Design review of a minibinder against a Rhodobacterales VCBS repeat-containing protein

A threonine set between glycines in a loop is the most distinctive residue of this site on the VCBS repeat-containing protein from Rhodobacterales. Every structure and binding outcome described here is computed, not measured.

Target sequence: MLRPLLLTLLALPAAGPSAAEDAAWPAEFAAIIASSSTLCEGFSVSPEAVSQRDLNGDGTLDWVLDTGGFACANSYGTFCGTGGCAVETLIAGVPGSLLLHSWEIETVSTTTTLTAPNRSGETVRFLWTGSEWQLQ

Starting binder, 89 residues: MSEILEELAEEFEEEFEEIFENIFEGDAHLFIELSRIMKRLQKRAKSIKEKKDYIDLVVEKMRDIGYFEDEDDAIAMRNMLYVRFAPLQ

The two are predicted to dock like this:
């Protein structure tokens, strides 16, 4: 004789979604965001500011914080200037920083680089050395 | 300023002259060089205040050579360096 335990057990996992909504940012970015929040009023971070990309071509997603996604209500302590915004990277736990107006990841053959425009609008390339970004 | 800060200021001034003479492809290259200098600062300065004082000196030198368009530009650079190299911890 089979005991039919009720289907109500299947509903329990869906009843507690609130705890799963914590931000999943690396601690290094959380520290930058916390420090940045003290420098202006009405500080906010757009959802697009933190992303994951394969920055060195090893097939593992790395972390990017683009501070162009920071906003201040009273903007006199802004985080972007004539050279653009800081773009923070975290690759295998190693931090890097660039100052960019925009950026993209490009892989040609087996080499992955970060590309960005220079002041003349020409594309320049940066290679991750394992410890820092190097202009190519 | 402290003895460490004075020593760092002298090192930066020499290095800055070389970096500025070679600014040729945009602000990302300058920021890479500044980041290298700031990493040395993090290893040598002993307090958040010393790090901030050094960063203020760096920004002042950049202002003196006419790097910034206006004061808001200088404030943005200071903030970028502060949050990365003199974080509140």
């Amino acid at each position: 004789m089979l005991r039919p335990l009720l289907l109500t057990l299947l509903a329990l996992p869906a009843a507690g979604p609130s705890a799963a909504e914590d931000a999943a940012w690396p601690a290094e970015f959380a520290a930058i965001i916390a420090s940045s929040s003290t420098l202006c009023e009405g500080f906010s971070v757009s959802p697009e500011a933190v992303s994951q990309r394969d920055l060195n071509g090893d097939g593992t997603l790395d972390w990017v914080l683009d501070t162009g996604g920071f906003a201040c209500a009273n903007s006199y302590g802004t985080f972007c200037g004539t050279g653009g915004c800081a773009v923070e990277t975290l690759i295998a736990g190693v931090p890097g920083s660039l100052l960019l107006h925009s950026w993209e990841i490009e892989t040609v053959s087996t080499t992955t680089t970060l590309t960005a425009p220079n002041r003349s609008g020409e594309t320049v390339r940066f290679l991750w050395t394992g410890s820092e970004w190097q202009l190519q | 300023m402290s003895e460490i800060l004075e020593e760092l200021a002298e090192e930066f001034e020499e290095e800055f002259e070389e970096i500025f003479e070679n600014i040729f492809e945009g602000d990302a290259h300058l920021f890479i060089e500044l980041s290298r200098i700031m990493k040395r600062l993090q290893k040598r300065a002993k307090s958040i205040k010393e790090k901030k004082d050094y960063i203020d000196l760096v920004v002042e030198k950049m202002r003196d050579i006419g790097y910034f368009e206006d004061e808001d530009d200088a404030i943005a650079m200071r903030n970028m360096l502060y949050v990365r190299f003199a974080p509140l911890q």

That threonine, target T82, forms hydrogen bonds with D73 in helix 4 of the binder, while binder helix 2 lies against target L98, L99 and F126. Below, target residues are always labelled as such, and all others belong to the binder. Each mutant is made from the working design, the best sequence up to that point.

Mutant 1. With F31Y and Q89M in place, predicted binding rises. Y31 in helix 2 keeps the phenylalanine's packing against target strand residues S97, L98 and L99, while neither residue at terminal position 89 makes a steady contact. A hydroxyl near the target serine plausibly helps, though the contacts do not establish this. Both replacements carry forward.

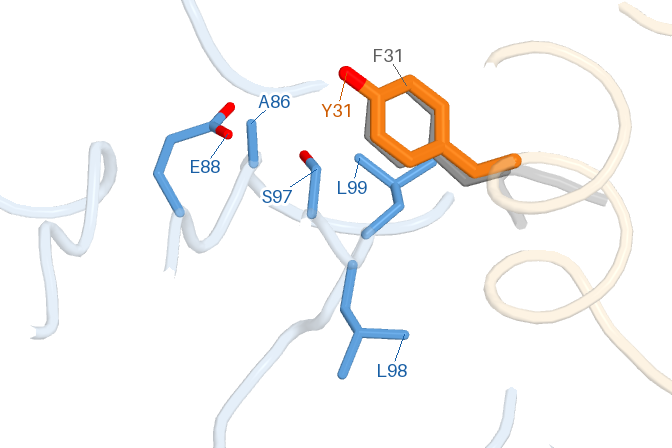
F31Y, with the old side chain gray, the new one orange, and target A86, E88, S97, L98 and L99 blue. The close-ups each come from a single predicted structure, whose polar contacts are dashed; the discussion ignores those that don't recur across predictions.

Mutant 2. The binder with E69Q and D73R is a far weaker predicted hit than the working design. Loop residue 69 lets go of target T82, and R73 rests on target G81 without the aspartate's hydrogen bonds to target T82. A long, positive side chain probably cannot stand in for that short acceptor. Neither replacement is kept.

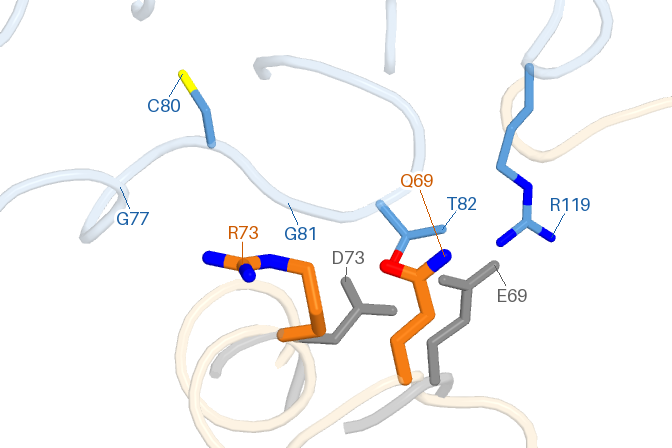
D73R and E69Q near target G81, T82 and R119.

Mutant 3. A28V and R36E likely make a poorer binder than the working design. In helix 2, V28 loses the alanine's contact with target F126 and only grazes target L135, while E36 turns a salt bridge with target E132 into a meeting of like charges. Either the added bulk or the repulsion could be responsible, and both replacements are dropped.

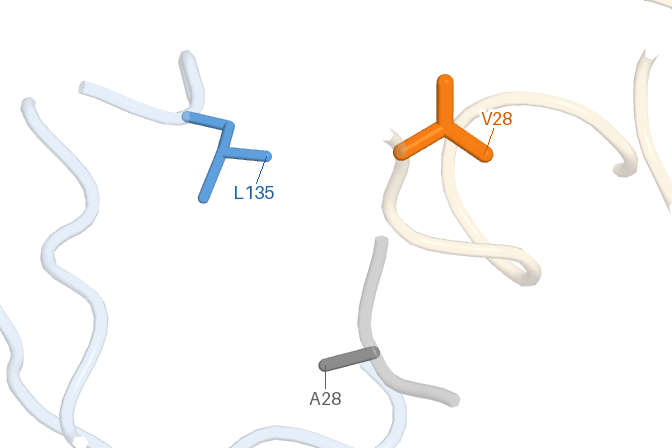
A28V near target L135, with the old binder laid onto the new pose.

Mutant 4. With M80L and P87S in place, modelled binding falls sharply. In helix 4, L80 meets target A86 where methionine reaches target C80 and L99. Loop position 87 hardly meets target S35 either way, although removing proline may loosen the backbone. The contacts do not settle why the loss is so large, and the working design stands.

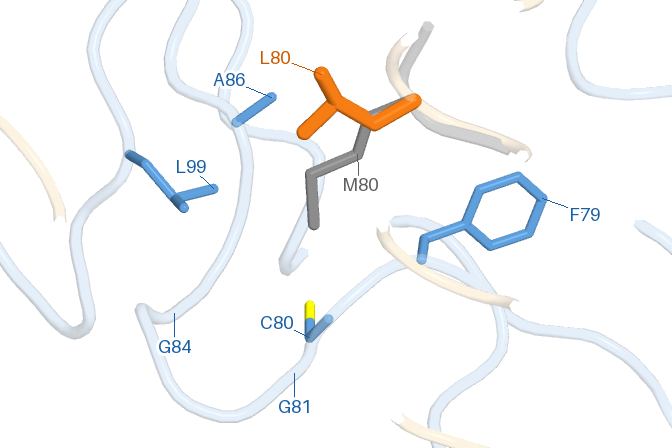
M80L among target F79, C80, A86 and L99.

Mutant 5. The binder with A76G and N79H is computed to be a much weaker hit and is set aside. Glycine gives up most of the packing on target C80. H79 keeps the asparagine's contact with target L39 and its hydrogen bond to the target T78 backbone, and adds target G77. These modest changes along helix 4 do not explain the size of the drop.

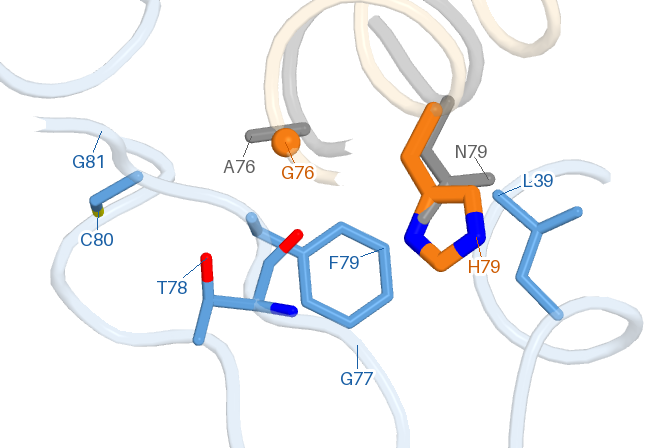
N79H and A76G beside target L39, G77, T78 and C80.

Mutant 6. A76L and N79R likely give a far poorer binder. L76 adds target F79 to its contact with target C80, but R79 loses the hydrogen bond to the target T78 backbone and only brushes target L39. Extra hydrophobic contact apparently cannot offset the loss of a compact polar residue, or the leucine may itself crowd the loop. Neither is retained.

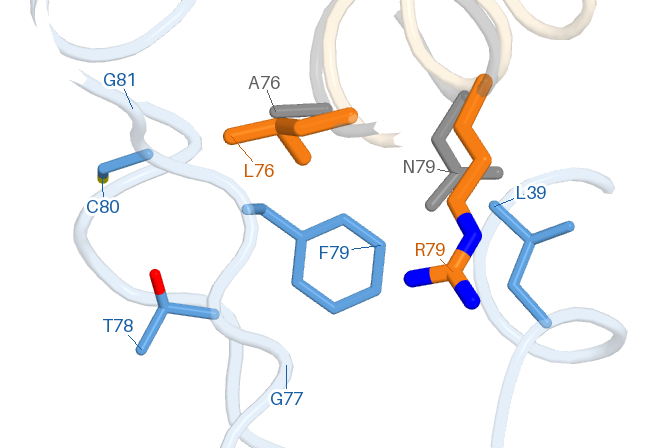
A76L and N79R beside target L39, T78, F79 and C80.

Mutant 7. With R36M, E69T and R84A in place, expected binding falls. The salt bridges from R36 to target E132 and from R84 to target E88 disappear, and T69 scarcely reaches target T82. The pose shifts, and D27 also loses its bridge to target R119. These charge pairs may together help orient the binder. The working design is unchanged.

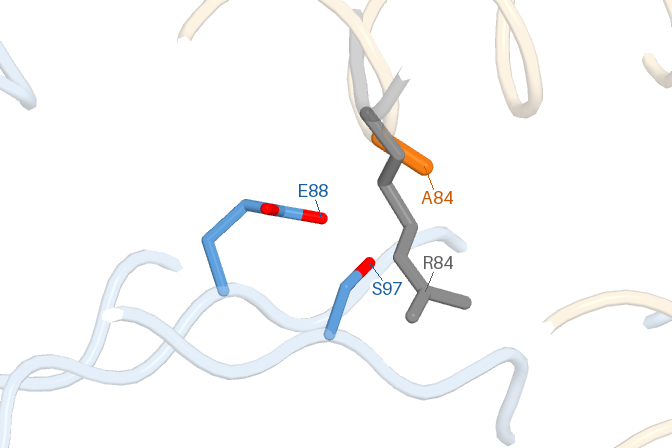
R84A near target E88 and S97, with the old binder laid onto the new pose.

Mutant 8. The binder with I19A and L88V is a stronger predicted hit. Position 19 in helix 1 has no steady target contact before or after. In the terminal loop, L88 has a backbone hydrogen bond to target S35 and rests on target T38, whereas V88 only skims both. The contacts do not explain the gain. Both replacements join the working design.

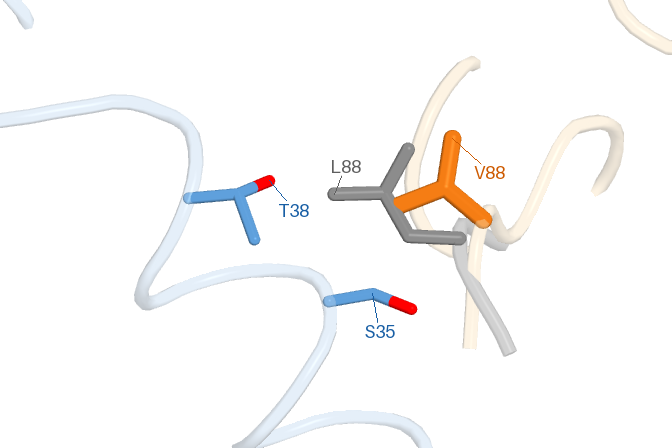
L88V next to target S35 and T38.

Mutant 9. R36K, M80I and V83F likely make a better binder. In helix 4, V83 sits on target I32, S35 and S36, while F83 spans target I32, T67, F79 and E88. I80 trades target C80 and L99 for target A86, K36 keeps only a faint contact with target E132, and Y82 gains target L39. The ring plausibly fills a partly hydrophobic pocket, though its effect is not isolated. All three carry forward.

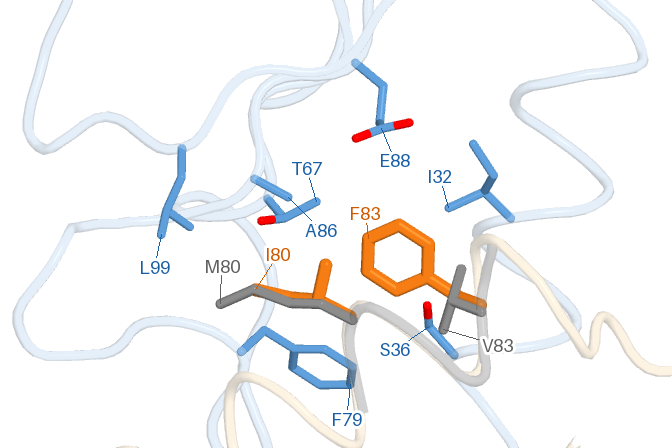
V83F and M80I among target I32, T67, F79, A86 and E88.

Mutant 10. With E69R, I75V and F83H in place, predicted binding drops steeply. R69 still meets target T82 but loses the salt bridge that E69 now makes with target R119. H83 keeps target I32 and forms a hydrogen bond to target E88, yet leaves target T67 and F79, suggesting that a polar ring fits less well. Position 75 remains marginal at target T78. None is kept.

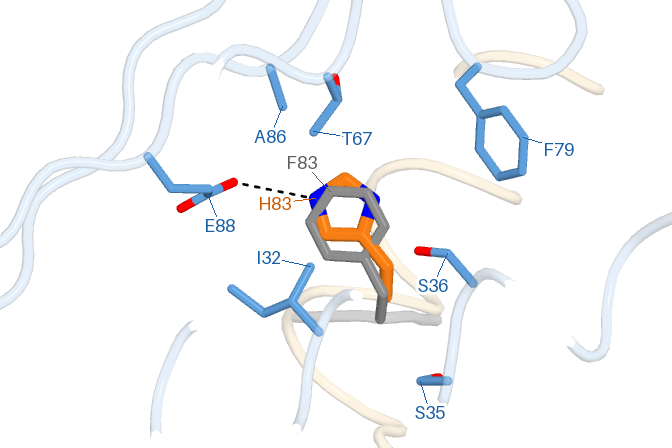
F83H among target I32, T67, F79 and E88.

Mutant 11. The binder with E25L and F83D is modelled as a far weaker hit and is discarded. Loop residue L25 largely loses the glutamate's contact with target L135. D83 exchanges the ring's packing for hydrogen bonds to target S35 and S36, probably a poor return for bringing a charge to a partly hydrophobic surface.

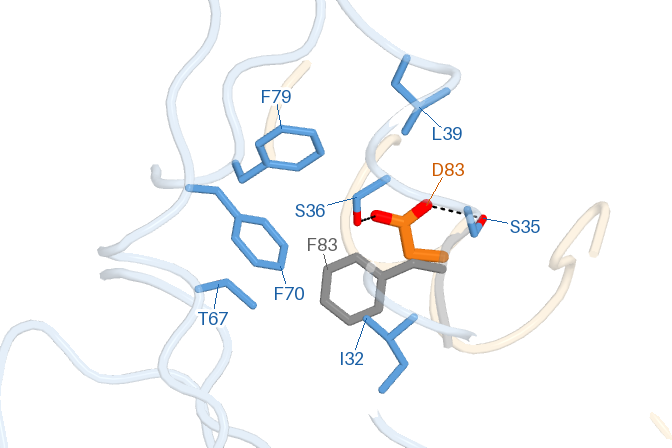
F83D among target I32, S35, S36, T67 and F79.

Mutant 12. E25D, K36I and R84D likely yield a much poorer binder. D25 leaves target L135, and I36 has no steady partner. D84 forms a hydrogen bond to target S97 but sits near the like charge of target E88, and Y31 loses its packing and hydrogen bond at target S97. Repulsion and the disturbed tyrosine may both contribute. The working design stands.

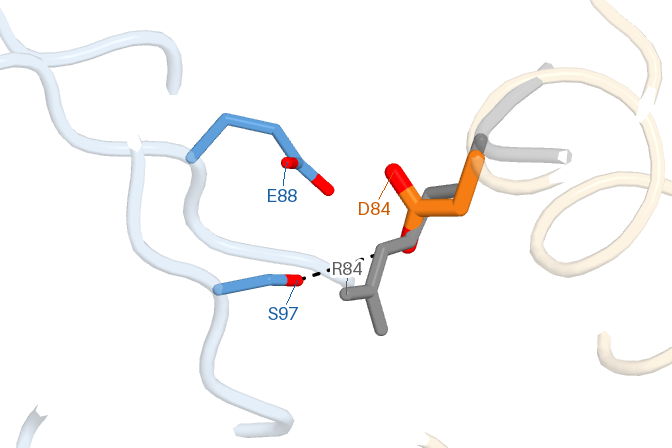
R84D beside target E88 and S97.

Mutant 13. With Y31F and I75V in place, computed binding falls a long way. F31 covers the same target strand but cannot form the hydrogen bond to target S97, and new salt bridges from K36 and R84 do not compensate. This agrees with mutant 1 in suggesting a useful hydroxyl, but V75 also gives up light contacts with target Y76 and G77. Neither is adopted.

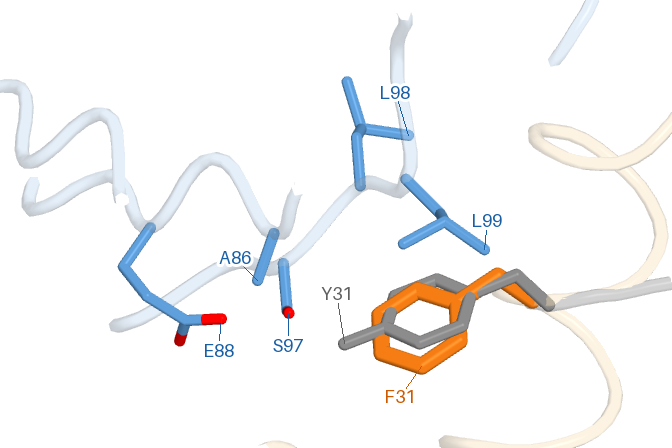
Y31F against target S97, L98 and L99.

Mutant 14. The binder with K36T and I75V is a far weaker predicted hit and is also dropped. Only faint contacts disappear, with target E132 and Y76 respectively, which hardly explains the loss. I75V is shared with mutants 10 and 13, so isoleucine may support helix 4 in a way the contacts miss, but this replacement is not tested alone.

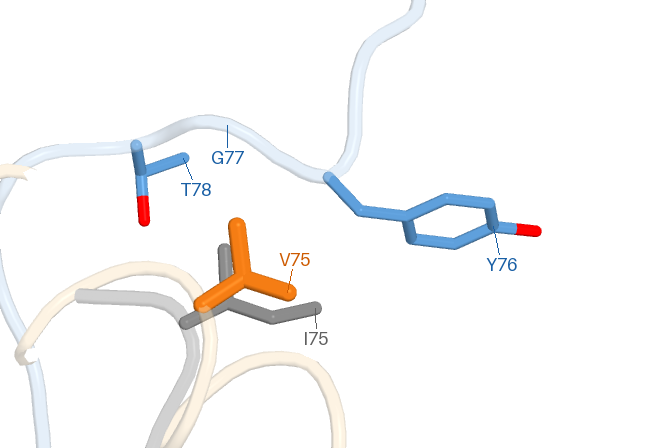
I75V beside target Y76, G77 and T78.

Mutant 15. R84E and V88I likely produce a poorer binder. I88 keeps the backbone hydrogen bond and packing that V88 now has at target S35, and adds target A34. E84 leaves target S97 and lies close to target E88, which loses its contact with F83. As in mutant 12, repulsion is a plausible cause. Neither carries forward.

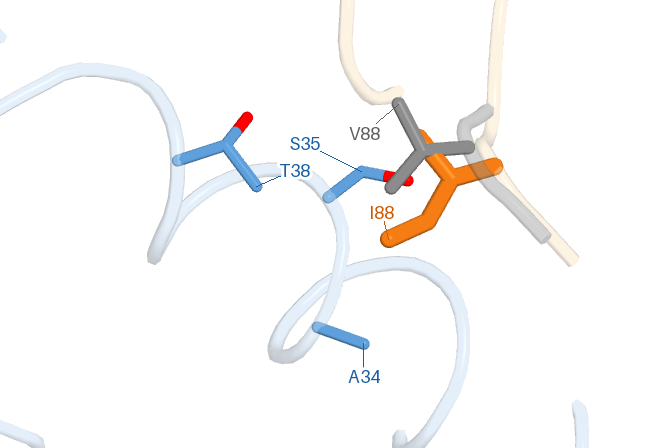
V88I next to target A34, S35 and T38.

Mutant 16. With A76H, I80F and F83Q in place, expected binding falls sharply, and the working design stays. The original residues together cover a patch that includes target I32, F79, C80 and A86. The mutant cannot be placed reliably on the target, so crowding at 76 and 80, or the missing ring at 83, remains conjecture.

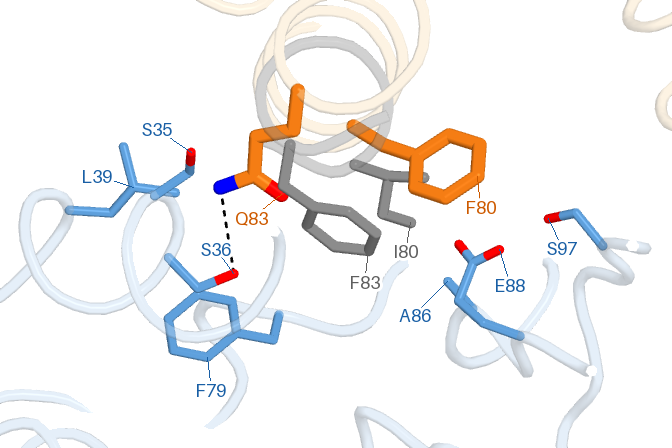
F83Q and I80F with target S35, S36, F79, A86 and E88.

Mutant 17. The binder with D27R and Y82W is computed to be a much weaker hit. R27 loses the aspartate's contact with target G83 and its salt bridge to target R119, while W82 no longer holds target L39. Along helix 2, A28 leaves target F126 and H29 moves onto it, which suggests that reversing the charge displaces the helix. Neither replacement is kept.

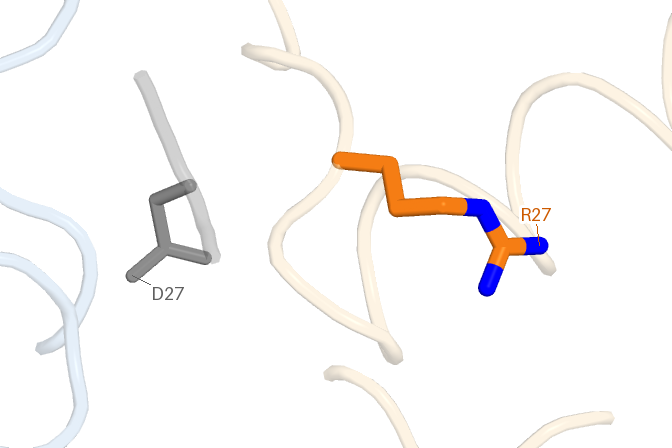
D27R, with the old binder laid onto the new pose and no target residue close enough to be drawn.

Mutant 18. E69F and A76G leave the binder likely on par with the working design, which is retained. F69 loses the bridge to target R119 and most contact with target T82. G76 only grazes target F79 and C80, while I80 gains target F79, perhaps compensating. This tolerance points toward D73R in mutant 2 and N79H in mutant 5 as the costlier replacements, although the background differs.

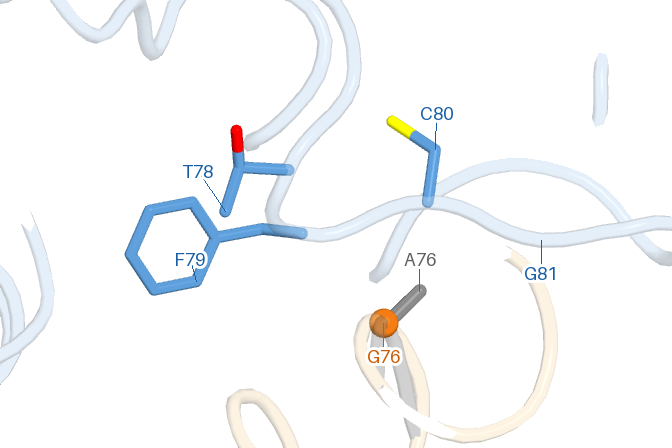
A76G beside target T78, F79, C80 and G81.

The best design overall is mutant 9, predicted to bind far better than the start, with a confidently modelled interface. It carries I19A, F31Y, R36K, M80I, V83F, L88V and Q89M.

Final sequence: MSEILEELAEEFEEEFEEAFENIFEGDAHLYIELSKIMKRLQKRAKSIKEKKDYIDLVVEKMRDIGYFEDEDDAIAMRNILYFRFAPVM

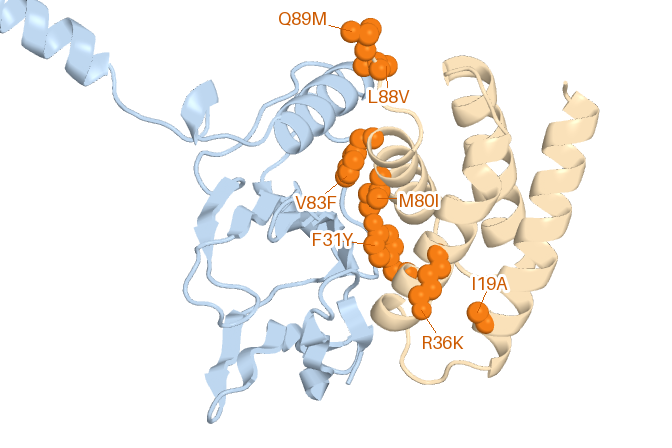
The whole final complex, with the target pale blue, the binder pale orange and side chains that differ from the start as orange spheres.

The predictions favor an interface carried by binder helices 2 and 4, though every preference is inferred from replacements made in groups. On helix 2, they favor an acid at 27 facing target R119, a small residue at 28 against target F126, and tyrosine at 31 to cover the target strand and bond to target S97. On helix 4, they favor aspartate at 73 and asparagine at 79 for hydrogen bonds to the target's glycine-rich loop, isoleucine at 75, and a small residue at 76. Phenylalanine at 83, paired with isoleucine at 80, suits the patch around target I32, F79 and A86.

The predictions disfavor acids at 36 and 84, which face target E132 and E88, and they lean toward basic residues there. They also argue against arginine at 27, 73 or 79, and against polar or charged side chains at 83, even when these make new hydrogen bonds.